Editing a nanobody against a SigE family sigma factor

The target is a SigE family RNA polymerase sigma factor from Propionibacteriales.

Target sequence: MTVFPVLPDTRPSFDDWLALRGSSLLSFAWMVTRHQEDAKDALQDALAGLYPRWHRFEDVDAAEAYLKRSIVNASVSNWRKTGKRLVPVADPGLLQPSVPDFADAVDEADLAWQLCEHLPVQQRAAVVLRFREDYSFADIARTLEIPEATARSHVHRALARLRTLLKAQEGGDER

Starting nanobody, numbered sequentially along the chain: EVQLVESGGGLVQAGGSLRLSCVASGISLRYSFLAWYRQPPGNERDWVATIILGSTNYADSVKGRFTVSRDNAKNTLYLQMNSLEPEDTATYYCWDELDEIWGQGTLVTVSS

None of these binders has been made or tested, so every structure and effect on binding is a prediction.

Introduced into the starting design, F33M/E100L produces a large loss in predicted binding. The binder's Phe33, in CDR1, rests against target Leu159, Leu162 and Arg163, whereas its Glu100, in CDR3, only grazes target His156. The candidate cannot be placed reliably on the target. Loss of the well-packed ring is the likelier cause, although the paired edits leave this open.

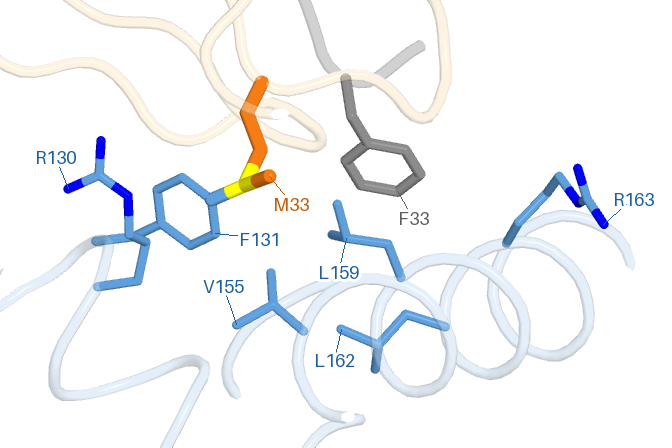
F33M is shown near target Leu159, Leu162 and Arg163, with the old side chain gray, the new one orange and the target's residues blue. Here and below, any dashes link polar atoms that lie close in one sampled model; the text counts only contacts that most of the models share.

When you put F33S/T56G into the binder, predicted affinity falls steeply, again without a dependable pose. Serine is too small and polar to replace a phenyl ring against leucines. The binder's Thr56, in CDR2, has no lasting contact to lose, though glycine might loosen that loop.

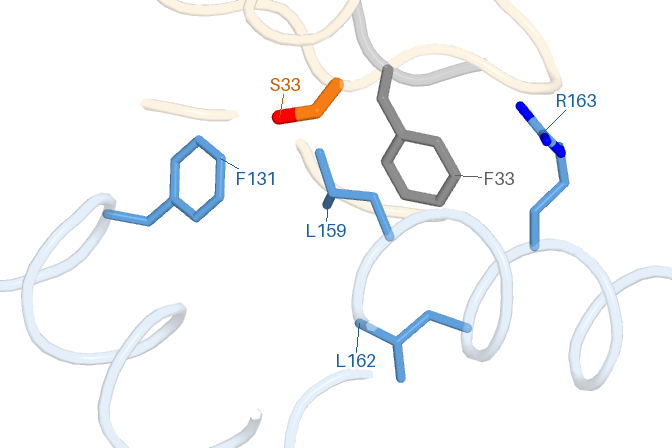
F33S is shown with target Phe131, Leu159, Leu162 and Arg163.

Introducing L98T is expected to lower binding. The binder's Leu98, in CDR3, lies along a target helix against His156, Leu159, Ala160 and Arg163. The new contacts are uncertain, but the shorter, more polar threonine probably cannot cover that surface.

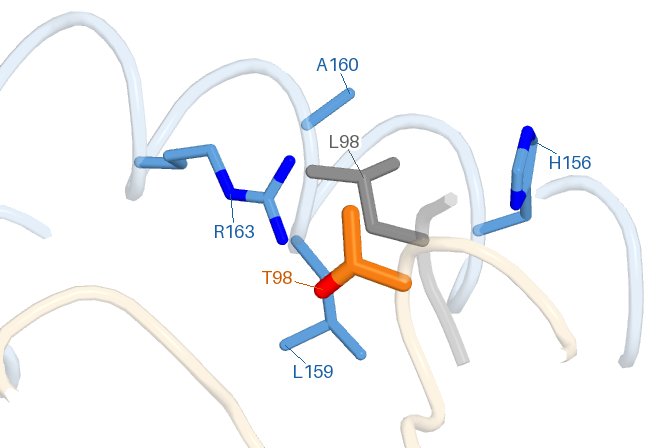
L98T is shown with target His156, Leu159, Ala160 and Arg163.

For F33D/D99Y, the affinity prediction is a large decline from the running best. One edit puts a charge against the target's leucines, and the other removes the salt bridge from Asp99, in the binder's CDR3, to target Arg163. Either could explain why no convincing complex emerges. The starting design remains the running best.

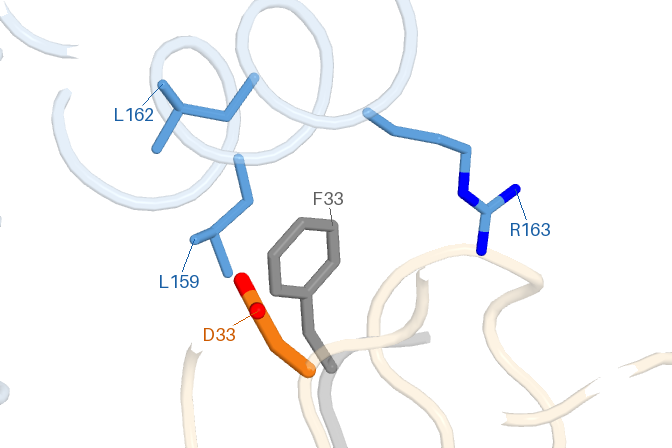
F33D is laid onto the earlier design's pose beside target Leu159, Leu162 and Arg163.

Introduced into the running best, L53H produces a gain in predicted binding. Leu53, in the binder's CDR2, contacts target Ala112, Trp113 and Leu162. Histidine keeps the Ala112 contact, settles against target Asp110 and Leu166, and hydrogen-bonds to Asp110 and Glu170. The binder's Phe33 also reaches target Leu166. A ring that can both pack and donate hydrogen bonds seems to suit this border between nonpolar and acidic residues. L53H is carried forward.

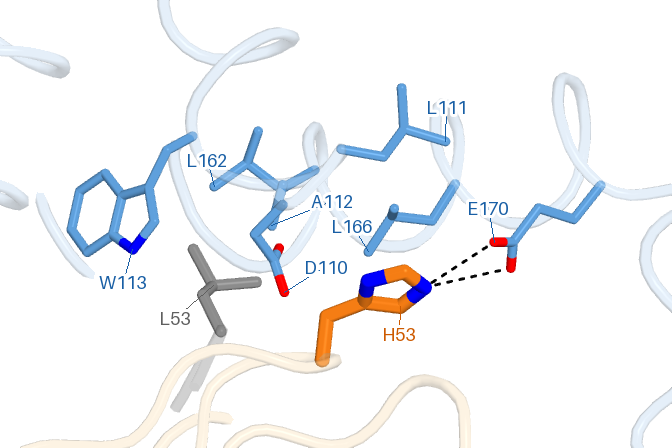
L53H is shown with target Asp110, Ala112, Trp113, Leu162, Leu166 and Glu170.

When you put F33L/D99E into this binder, predicted affinity falls. Leu33 touches target Phe131 and Leu159 but gives up Leu162, Arg163 and Leu166. Glu99 forms a salt bridge with target Arg163, which Asp99 only brushes in the running best, and CDR3 rearranges its hydrogen bonds to target His156. The added polar contacts apparently cannot repay the lost packing.

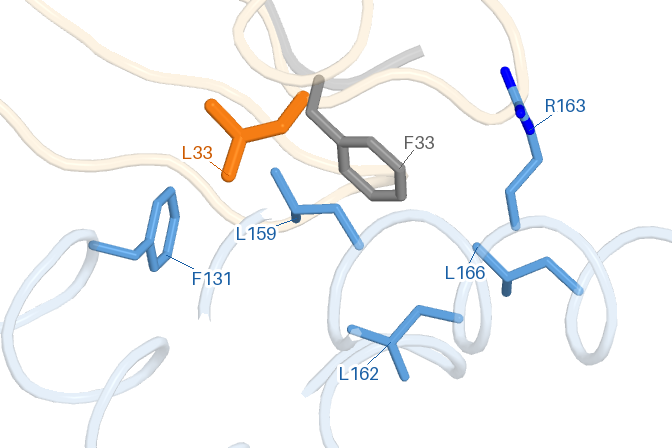
F33L is shown with target Phe131, Leu159, Leu162, Arg163 and Leu166.

Introducing F33L/D99R is expected to lower binding sharply, and leaves the pose unresolved. This candidate differs from the previous one only at binder position 99, so arginine fares worse there than glutamate, at least alongside Leu33. Repulsion from target Arg163 is a plausible reason.

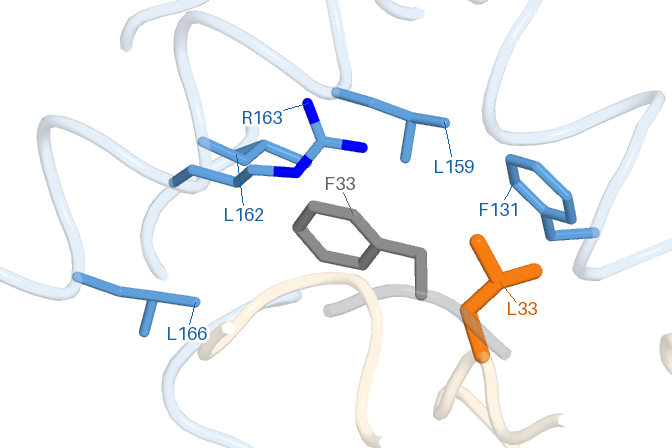
F33L appears among target Phe131, Leu159, Leu162, Arg163 and Leu166.

For N57R, predicted affinity shows no real departure from the running best. Asn57, in the binder's CDR2, hydrogen-bonds to the backbone of target Phe131. Arginine keeps that bond, adds another to the backbone of target Arg132 and forms a salt bridge with Asp134. It also brings its charge close to that of Arg132, which may offset the gains. The edit is not kept.

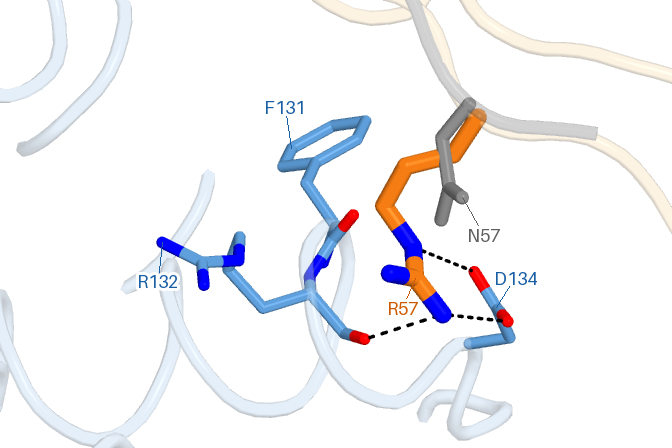
N57R is shown with target Phe131, Arg132 and Asp134.

Introduced into the running best, S55G/L98K produces a large loss in modelled binding. In CDR2, Gly55 trades serine's hydrogen bond to target Trp113 for a backbone bond to Asp110. Lys98 retains only target Arg163 among leucine's partners, and the binder's Phe33 and His53 each lose some packing. Together with L98T, this suggests that position 98 needs nonpolar bulk, although the glycine may share the blame.

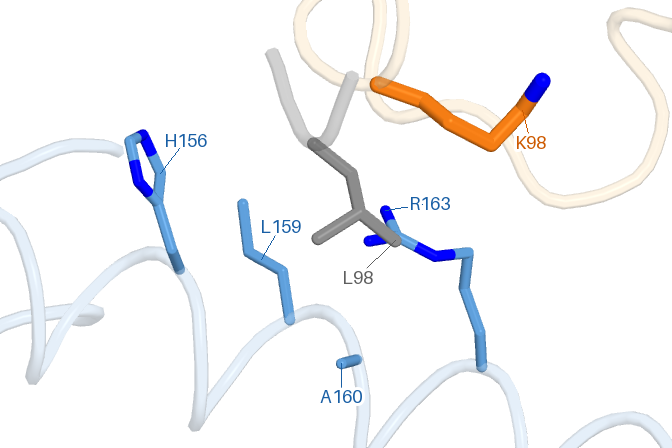
L98K is shown with target His156, Leu159, Ala160 and Arg163.

When you put E100I into the binder, predicted affinity holds. Glu100 has no persistent partner in the running best, and isoleucine only skims target His156. The position seems too peripheral for this change of chemistry to matter, and Glu100 stays.

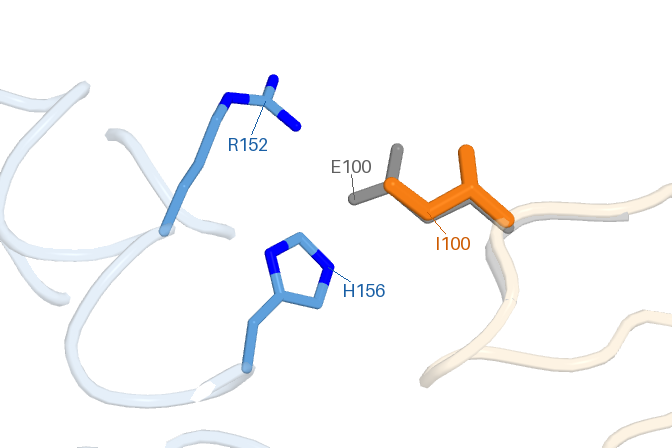
E100I is shown with target Arg152 and His156.

Introducing Y31R is expected to lower binding. Tyr31, in the binder's CDR1, lies across target Arg163, Leu166 and Lys167. Arginine gains a salt bridge to target Glu170 and a backbone hydrogen bond to Arg163, but packs only against Lys167, while the binder's His53 loses its bond to Glu170. An aromatic ring probably fits better over the leucine and the hydrocarbon stems of the basic residues.

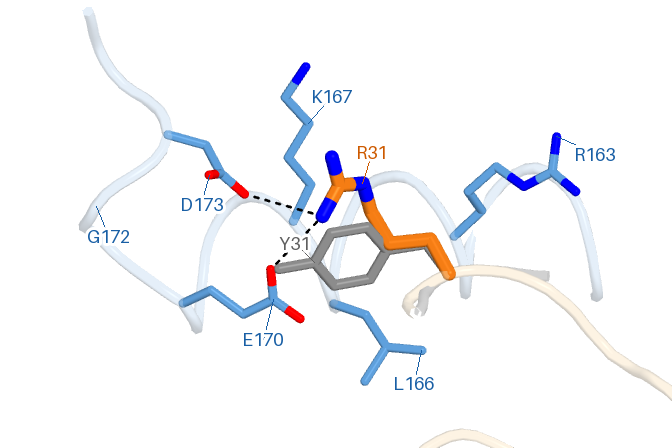
Y31R is shown with target Arg163, Leu166, Lys167 and Glu170.

For F33M alone, the affinity prediction is a large decline from the running best, with no trustworthy pose. This candidate isolates binder position 33. Methionine is hydrophobic too, so the surface formed by target Leu159, Leu162, Arg163 and Leu166 appears to need the breadth and rigidity of the ring as well.

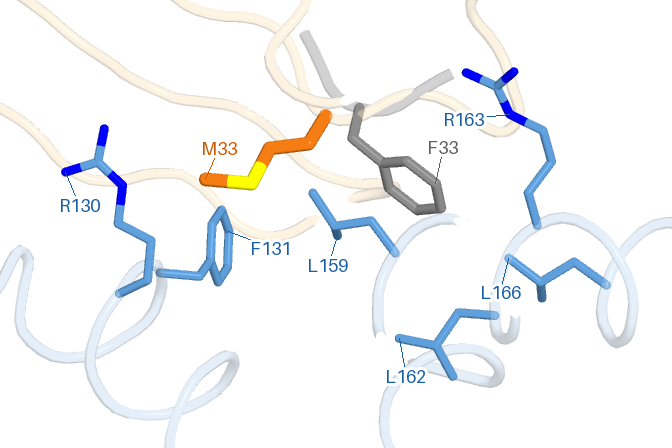
F33M is shown with target Phe131, Leu159, Leu162, Arg163 and Leu166.

Introduced into the running best, S28N/Y31D produces a large loss in predicted binding, and the arrangement of the complex becomes uncertain. The binder's Ser28, in CDR1, has no regular target contact, so suspicion falls on the loss of Tyr31. Aspartate might seem a match for target Arg163 and Lys167, but it offers little surface for packing.

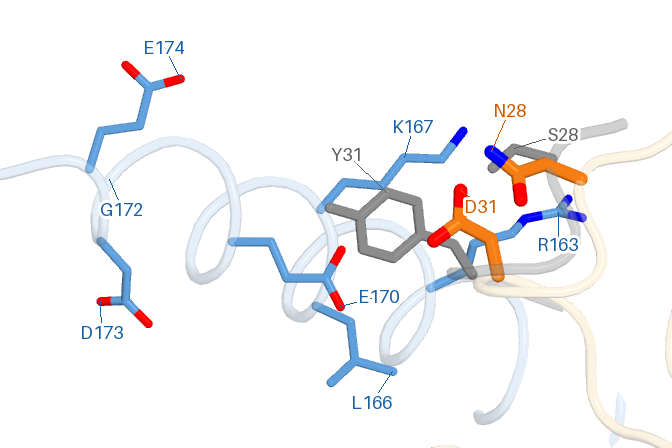
Y31D and S28N are shown with target Arg163, Leu166, Lys167, Glu170 and Glu174.

When you put Y31F/S55W into the binder, predicted affinity rises. Phe31 preserves tyrosine's packing and also meets target Glu170, so the hydroxyl appears dispensable. Where Ser55 offers a hydrogen bond to target Trp113, Trp55 spreads over Asp110, Trp113, Phe131 and Arg132, and bonds to Asp110 through its own backbone. The binder's Glu97 loses its contacts with target Arg130 and Leu159. The broad indole ring plausibly supplies the gain, but neither edit is tried alone. Both are carried forward.

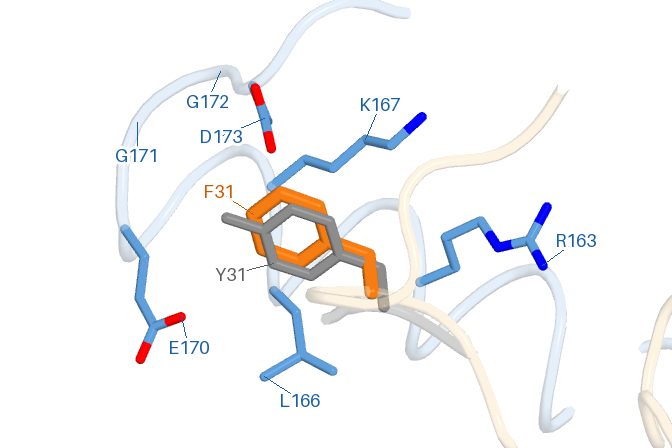
Y31F is shown with target Arg163, Leu166, Lys167 and Glu170.

Introducing S28T/N57R is expected to leave binding about the same. The binder's previously unengaged position 28 now hydrogen-bonds to target Glu174. Arg57 replaces asparagine's glancing contacts with a salt bridge to target Asp134 and a bond to the backbone of Arg132, while Trp47 in the binder's framework loses its contact with Asp134. These changes may cancel, and neither edit is kept.

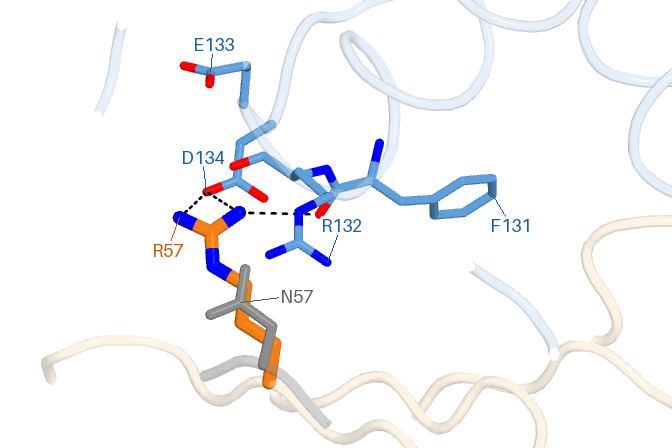
N57R is shown with target Phe131, Arg132, Glu133 and Asp134.

For N57R alone, predicted affinity again stays level with the running best. Arg57 forms the salt bridge to target Asp134, and the binder's Phe31 gains contact with target Glu174. The contacts do not explain the lack of benefit, though exposed charges often gain little by leaving water to pair. Asn57 stays.

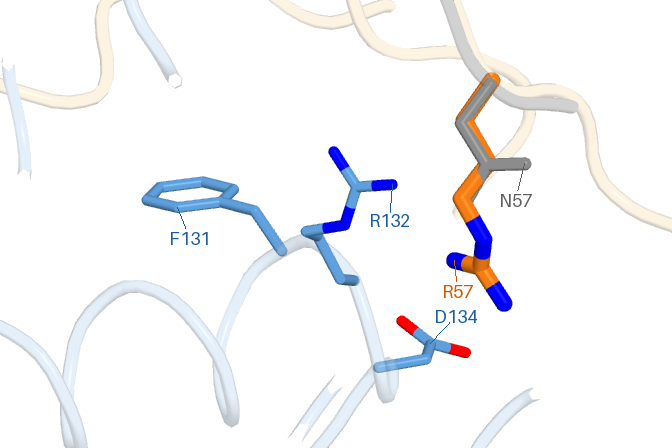
N57R appears beside target Phe131, Arg132 and Asp134.

Introduced into the running best, R30E produces essentially no net change in predicted binding. Arg30, in the binder's CDR1, forms a salt bridge with target Glu170 and a hydrogen bond to its backbone. Glutamate loses both and puts like charges together. Its tolerance suggests that these contacts contribute little, and the edit is not kept.

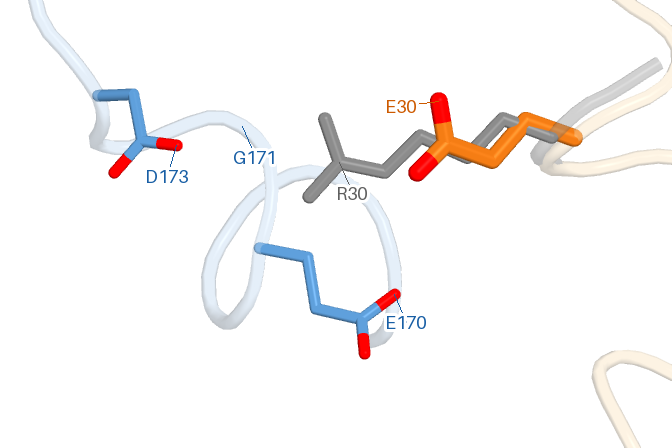
R30E is shown with target Glu170, Gly171 and Asp173.

The best design overall carries Y31F/L53H/S55W. It is predicted to bind far better than the starting nanobody, and its interface is modelled with moderate confidence.

Final sequence: EVQLVESGGGLVQAGGSLRLSCVASGISLRFSFLAWYRQPPGNERDWVATIIHGWTNYADSVKGRFTVSRDNAKNTLYLQMNSLEPEDTATYYCWDELDEIWGQGTLVTVSS

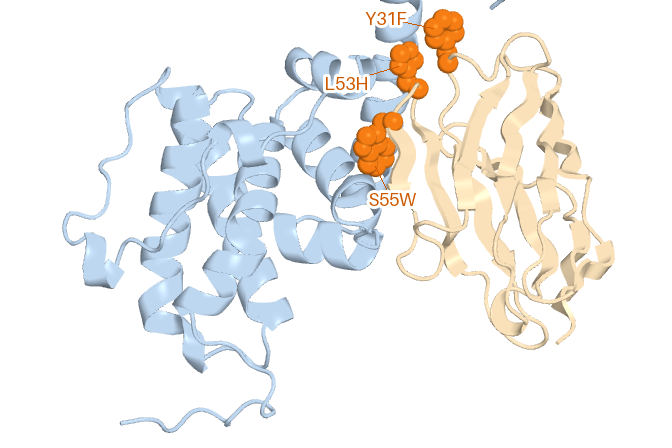
The final complex is shown with the target pale blue, the binder pale orange and the side chains that differ from the start as orange spheres.

The predictions favor a binder that covers the target helix from His156 to Glu170 with large nonpolar side chains: an aromatic ring at binder position 31, phenylalanine at 33 and leucine at 98. In CDR2, they favor histidine at 53, which bonds to target Asp110 and Glu170, and, in combination with Phe31, tryptophan at 55 against target Trp113 and Phe131. An acidic residue at binder position 99 appears to suit target Arg163.

They disfavor replacing the binder's Phe33, even with methionine, as well as a charge at 31, a polar or charged side chain at 98 and arginine at 99. The edits at binder positions 30 and 57, and isoleucine at 100, make little predicted difference. Against this target, an added salt bridge seems to be worth little, and is a poor trade when it costs packing.